# Substitutions in a minibinder against aspartate 1-decarboxylase

The target was bacterial aspartate 1-decarboxylase.

Target sequence: MERIMCKSKLHRATVTQAELYYEGSVTIDADLMDAADIIPYEKIQVVNINNGSRFESYAIQGKRRSGTICINGAAARNAAVGDHIIIITYANYTEEELKTFKPTIILMDKDNKIKDIKHTNEILEV

Starting binder: NEMDERELRRLLRQLRVLEERLEEVEREIEEAGGGEEYEYLKIVREAYRFRYDYTFERILEVLRRQ

Structure prediction before any mutation:
């Protein structure tokens, strides 16, 4: 049996850009992608804390150390620059893989710099 | 078996990418020398170190199954 698990989270990211005329995607600072084990074109879920919207998209690599979080395409109508979001990835794990499973949770500051990294089941404030 | 070998190859590629990123971050830390960038880069390095160690442990698990 496989379970779908939260693989990683970018917790409380700040939207830096919203580009309606670009193909649907989310551009993410590549250091954040690497820290959260997200590869280009990987499916992501975005939850907007400010307005409650949720949408699915895929990741595109942005410039390292930029703090970039850009919502591209029609999803840009569901997010404003300055909104706080959670970017979540999921993966399927077998029972064997679950024996060593640890989620990766990236806590970010207001500039989308990594503040801390958690690898536990801690409940985090939004 | 074929599935274990494909997974092992994928994990080894991932480990090599993480190793290259760690080397680059280490050079960036040396170039920064101090200050806010230096302190931030140390956090970035720890993120890559964790992923490296986690990937390495996955490789060991695959090898144990053989």

All structures and outcomes reflect computed predictions of the interface, not laboratory measurements.

## Leu41Glu and Phe50Leu

Leu41Glu with Phe50Leu left predicted binding about the same. On the binder's second helix, Glu41 formed a salt bridge with target Arg65 while binder Glu28 lost its own, possibly an even exchange. Position 50 moved its packing from target His119 to Ile117. The starting design remained the current lead.

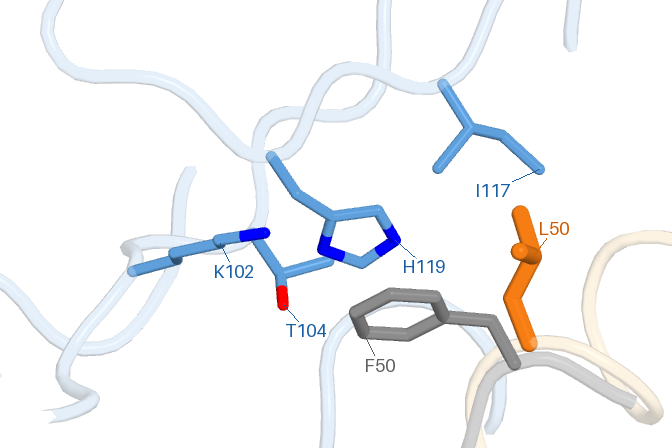
Phe50Leu near target Ile117 and His119, with the old side chain gray, the new one orange and target residues blue. In every panel, a dashed line is a polar contact in that particular model; the description keeps to bonds found in a majority of the models.

## Met3Arg and Gln14Lys

Predicted binding after Met3Arg and Gln14Lys was stronger, and this first-helix mutant became the current lead. Gln14 had only grazed target Asp37, whereas Lys14 formed a salt bridge with it. Position 3 made no lasting contact before or after, so the charge pair was the likelier cause, although it was not tested alone.

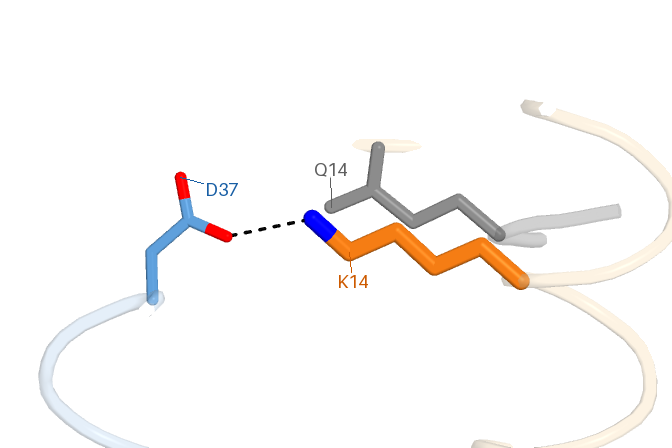
Gln14Lys beside target Asp37.

## Val44Trp and Phe50Ser

Introducing Val44Trp and Phe50Ser was predicted to lower binding sharply, and the mutant could not be placed reliably on the target. Val44 had sat at the edge of contact with target Asp31 and Arg65, and Phe50 against target His119. Tryptophan may have been too bulky for that space.

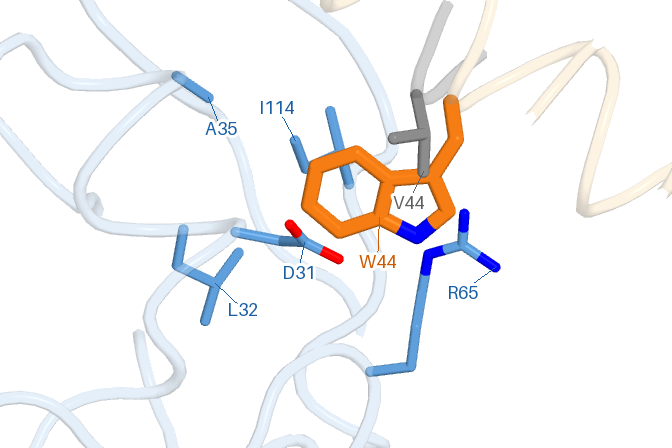
Val44Trp near target Asp31, Ala35 and Arg65.

## Tyr48Phe and Phe50Ser

Tyr48Phe with Phe50Ser made predicted binding much stronger, and both were carried forward. Without its hydroxyl, residue 48 lost hydrogen bonds to target Asp31, Asp34 and Arg64 and rested against Asp34 and Ala35. Ser50 replaced ring packing on target His119 with hydrogen bonds and also contacted Ile117. Its presence here suggested that Trp44 had caused the preceding loss.

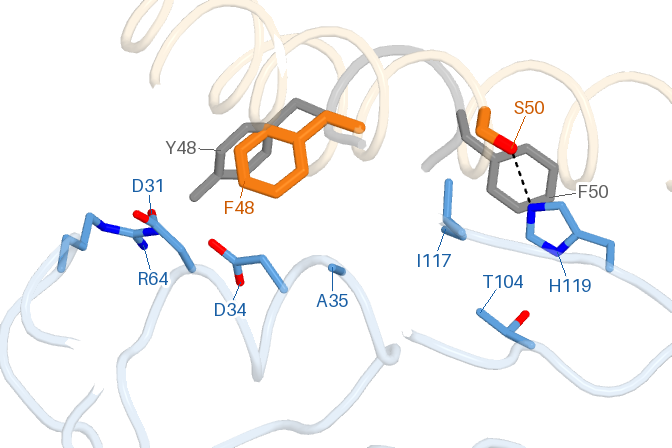
Tyr48Phe and Phe50Ser with target Asp34, Ala35, Ile117 and His119.

## Arg21Gln and Arg51Asn

Modelled binding after Arg21Gln and Arg51Asn was much weaker than for the current lead. The neutral amides gave up salt bridges to target Asp34 and Asp37, respectively. Asn51 hydrogen-bonded to the target backbone at Asp34 and Ala35, apparently a poor substitute for positive charge at this acidic patch.

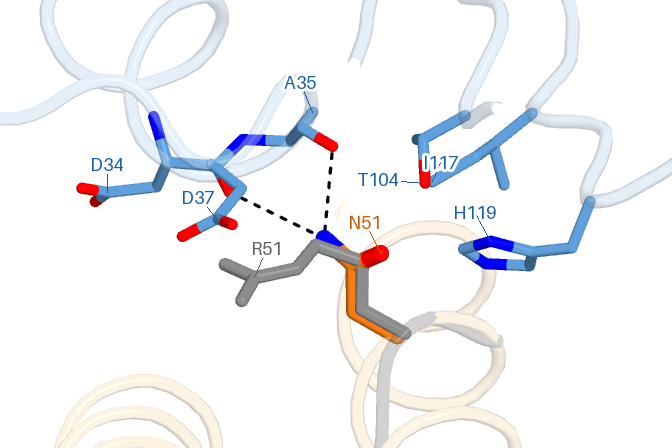
Arg51Asn near target Asp34, Ala35 and Asp37.

## Arg21Met, Ala47Tyr and Arg51Thr

Introducing Arg21Met, Ala47Tyr and Arg51Thr greatly lowered predicted binding. Tyr47 covered more of the target than alanine had, from Ile114 to Ile117, but the binder shifted and the same two salt bridges disappeared. The added packing seemed unable to compensate.

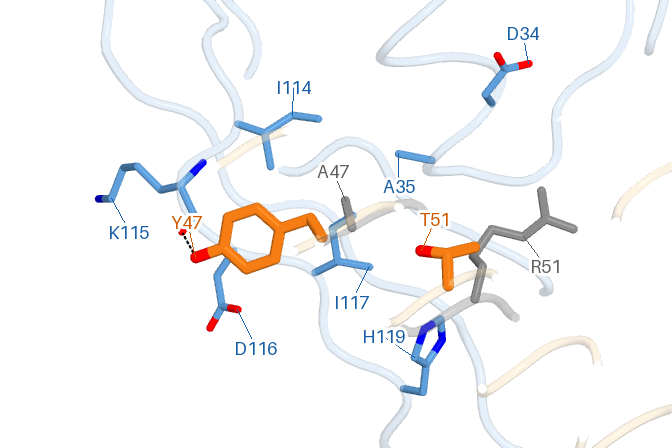
Ala47Tyr and Arg51Thr with target Asp34 and Ile114 through Ile117.

## Lys14Tyr and Phe48Tyr

Lys14Tyr with Phe48Tyr made computed binding much weaker. Tyr14 lay against target Asp37 but could not pair with its charge. Tyr48 regained hydrogen bonds to target Asp31 and Arg64, which may not have repaid the cost of removing its hydroxyl from water.

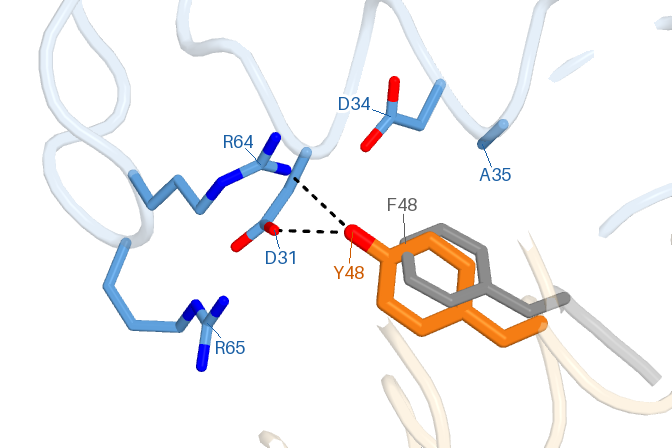
Phe48Tyr near target Asp31, Asp34 and Arg64.

## Arg21Met and Tyr40Arg

Predicted binding after Arg21Met and Tyr40Arg was far weaker, with no dependable bound arrangement. Tyr40 had nestled against target Arg65, Lys113 and Ile114, where an arginine would probably meet repulsion. Methionine also lacked the charge with which Arg21 had engaged target Asp34.

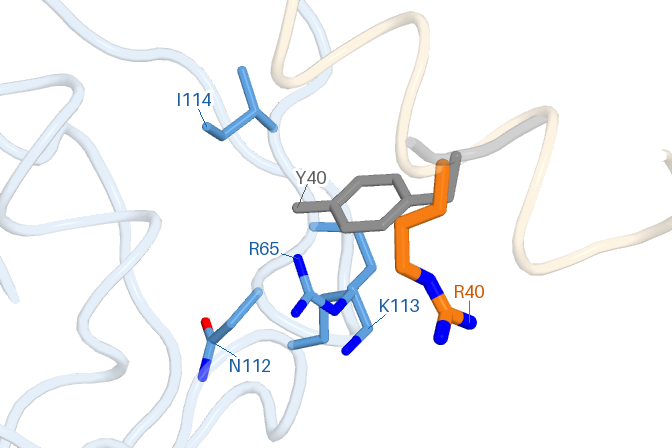
Tyr40Arg among target Arg65, Lys113 and Ile114.

## Ser50Asn, Tyr54Gln and Arg58Tyr

Introducing Ser50Asn, Tyr54Gln and Arg58Tyr was predicted to reduce binding greatly. Position 50 lost its hydrogen bonds to target His119, and position 54 lost its hold on target Lys102 and His119. Position 58 was marginal before and after, so the first two losses probably mattered more.

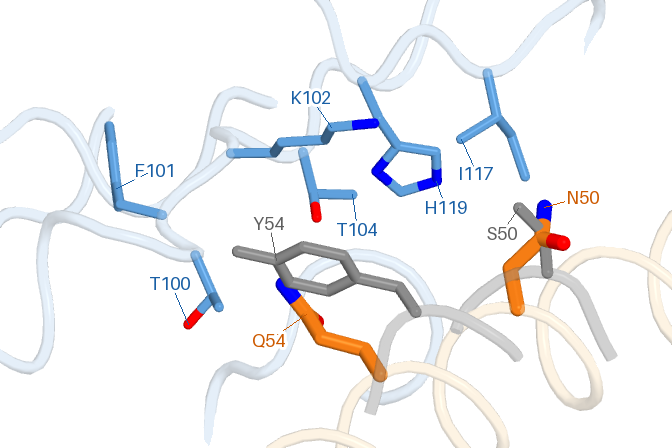
Tyr54Gln and Ser50Asn near target Lys102, Thr104 and His119.

## Leu41Trp and Arg51His

Leu41Trp with Arg51His made modelled binding much weaker. Trp41 contacted target Arg65, as leucine had. His51 lay against target Ala35, Ile117 and His119 but lost arginine's salt bridge to Asp37 and hydrogen bond to the Asp34 backbone, a plausible source of the decline.

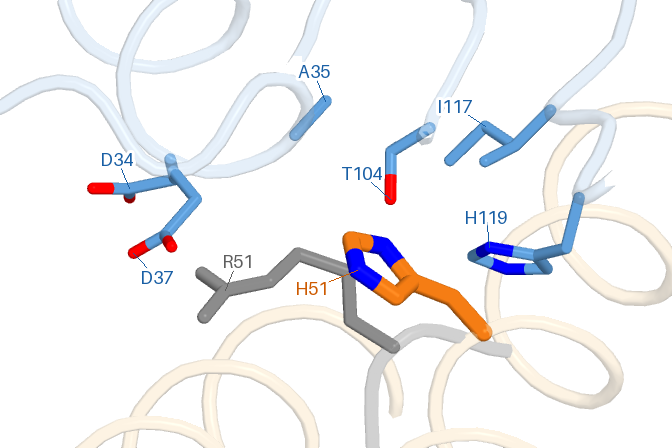
Arg51His near target Ala35, Asp37 and His119.

## Gly34Ser, Tyr38Glu and Phe48Tyr

Computed binding after Gly34Ser, Tyr38Glu and Phe48Tyr was weaker. Binder positions 34, in the loop, and 38 made no persistent target contact in either form. Tyr48 again bonded to target Asp31 and Arg64 while losing contact with Ala35, further suggesting that phenylalanine suited this site better.

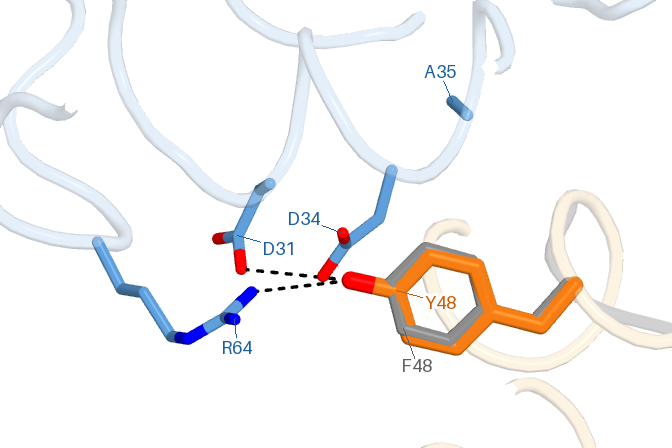
Phe48Tyr with target Asp31, Ala35 and Arg64.

## Arg21Asn, Ile43Thr and Glu61Ala

Introducing Arg21Asn, Ile43Thr and Glu61Ala left predicted binding essentially intact, and the current lead was unchanged. Asn21 replaced the salt bridge to target Asp34 with a hydrogen bond, while Thr43 and Ala61 preserved contacts with target Ile114 and Thr100. Charge at position 21 thus appeared dispensable, pointing to the accompanying substitutions in the earlier Arg21 mutants.

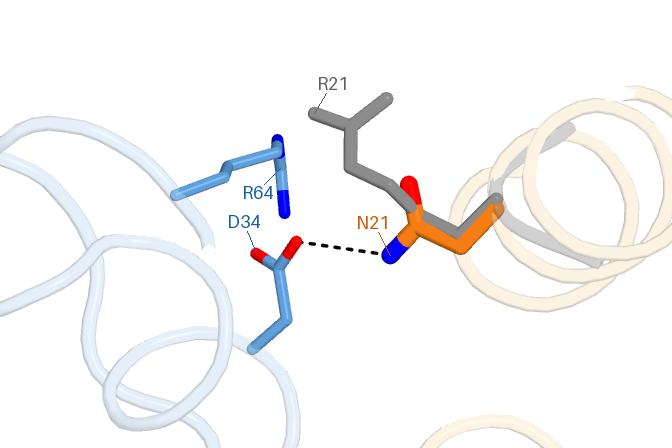
Arg21Asn beside target Asp34 and Arg64.

## Arg21Asn, Leu22Ile and Glu61Gly

Arg21Asn, Leu22Ile and Glu61Gly made predicted binding stronger, and this mutant became the current lead. Asn21 again bonded to target Asp34, position 22 stayed off the interface, and Gly61 largely withdrew from target Thr100. Elsewhere, binder Arg3 gained salt bridges to target Glu2 and Glu97, and binder Glu57 to target Lys102, although two others were lost. Contacts at the substituted sites did not themselves explain the gain.

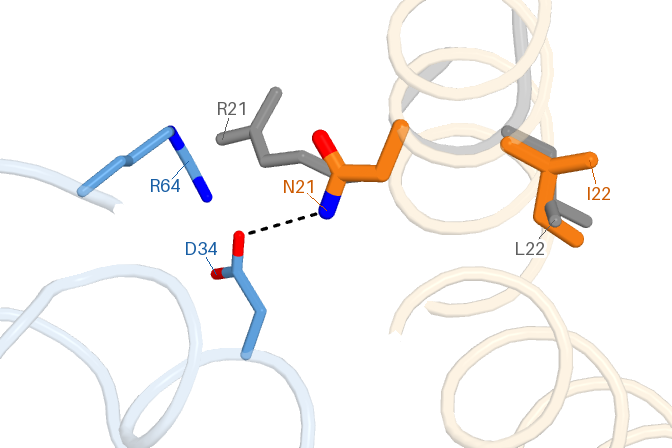
Arg21Asn and Leu22Ile with target Asp34 and Arg64.

## Glu28Gln, Ser50Tyr and Arg58Trp

Modelled binding after Glu28Gln, Ser50Tyr and Arg58Trp was much weaker. In the current lead, Arg58 lay against target Tyr93, Thr100 and Phe101 and hydrogen-bonded to Thr100 and the Glu97 backbone. Tryptophan retained only the packing. Gln28 reduced a salt bridge with target Arg65 to a hydrogen bond, and Tyr50 lost target Ile117, so each could have contributed.

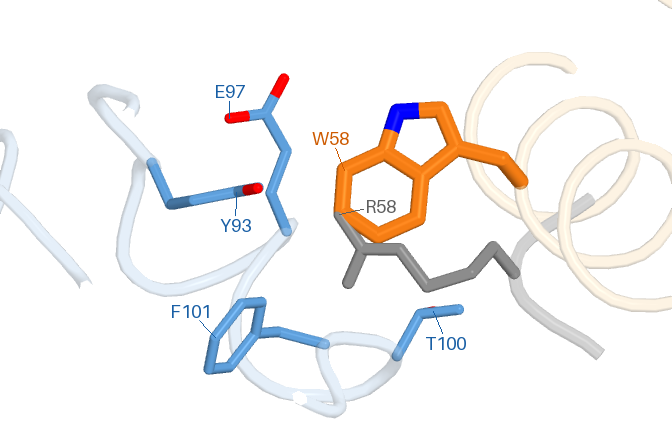
Arg58Trp among target Tyr93, Glu97, Thr100 and Phe101.

## Tyr54Leu, Arg58Lys and Gly61Lys

Introducing Tyr54Leu, Arg58Lys and Gly61Lys sharply lowered computed binding. The binder shifted, Leu54 lost target Lys102, and Lys61, like glycine, only brushed target Thr100. Lys58 kept the charge but none of arginine's contacts, suggesting that the branched guanidinium group mattered.

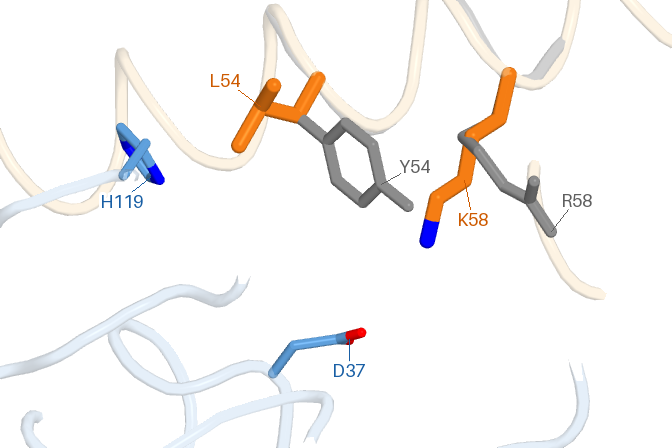
Arg58Lys and Tyr54Leu near target Asp37 and His119, with the old binder overlaid on the new pose.

## Glu7Asp, Asn21Tyr and Arg58Glu

Glu7Asp, Asn21Tyr and Arg58Glu made predicted binding far weaker. Asp7 remained near the like-charged target Glu97, and Tyr21 kept a hydrogen bond to target Asp34. Glu58 disengaged and binder Arg3 lost its salt bridges, making the charge reversal the main suspect.

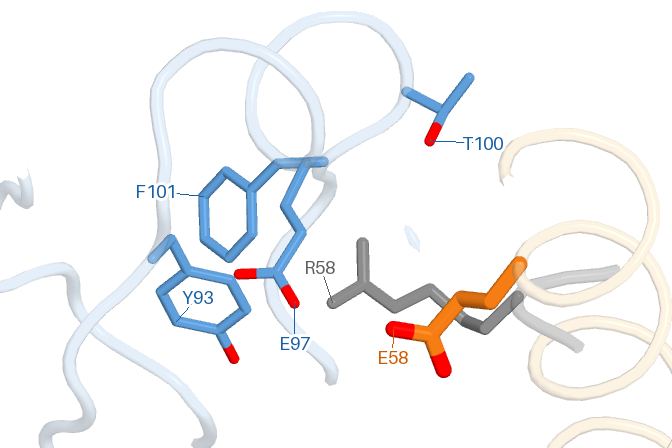
Arg58Glu near target Tyr93, Glu97 and Thr100.

## Arg3Ser and Glu57Arg

Predicted binding after Arg3Ser and Glu57Arg was weaker. Ser3 lost the salt bridges to target Glu2 and Glu97, and Arg57 the one to target Lys102. New bridges from binder Arg10 and Arg65 to target Glu97 and Glu96 apparently did not cover the loss.

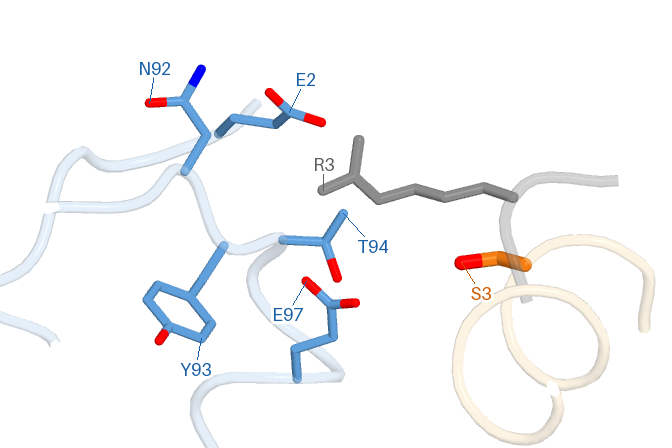
Arg3Ser near target Glu2, Thr94 and Glu97.

## Ser50Asp, Tyr54Met and Arg58Thr

Introducing Ser50Asp, Tyr54Met and Arg58Thr was predicted to lower binding. Asp50 and Met54 still contacted target His119 but released Ile117 and Lys102, respectively. Thr58 made no lasting contact, probably because it lacked arginine's reach.

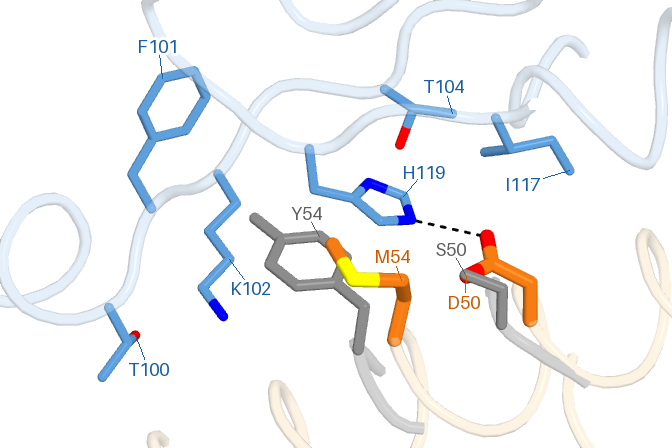
Tyr54Met and Ser50Asp near target Lys102, Ile117 and His119.

## Final design and target preferences

The best design combined Met3Arg, Gln14Lys, Arg21Asn, Leu22Ile, Tyr48Phe, Phe50Ser and Glu61Gly. Its interface was confidently modelled, and its predicted binding far exceeded that of the starting binder.

Final binder: NERDERELRRLLRKLRVLEENIEEVEREIEEAGGGEEYEYLKIVREAFRSRYDYTFERILGVLRRQ

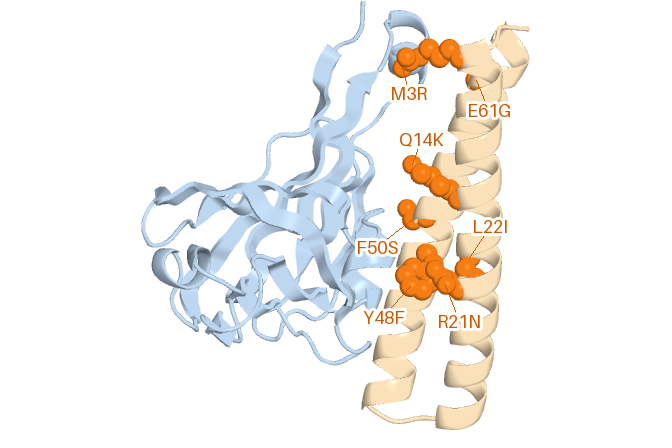
The final complex, with the target pale blue, the binder pale orange and substituted side chains as orange spheres.

Because substitutions were made in groups, individual preferences remained inferences. The binder's second helix carried most of the interface. There, the predictions favored a nonpolar ring at 48 against target Asp34 and Ala35, and a small hydroxyl at 50 beside target His119. They also favored tyrosines at 40 and 54, which combined packing with hydrogen bonds to the target backbone, and arginines at 51 and 58, which reached target Asp37 and Thr100.

Around this core, the predictions favored complementary charges: binder Arg3 and Lys14 facing acidic target residues, and binder Glu28 and Glu57 facing basic ones. Neutral asparagine sufficed at 21. They argued against great bulk at 44, positive charge at 40, a hydroxyl on the ring at 48, and replacing binder Arg51, Tyr54 or Arg58.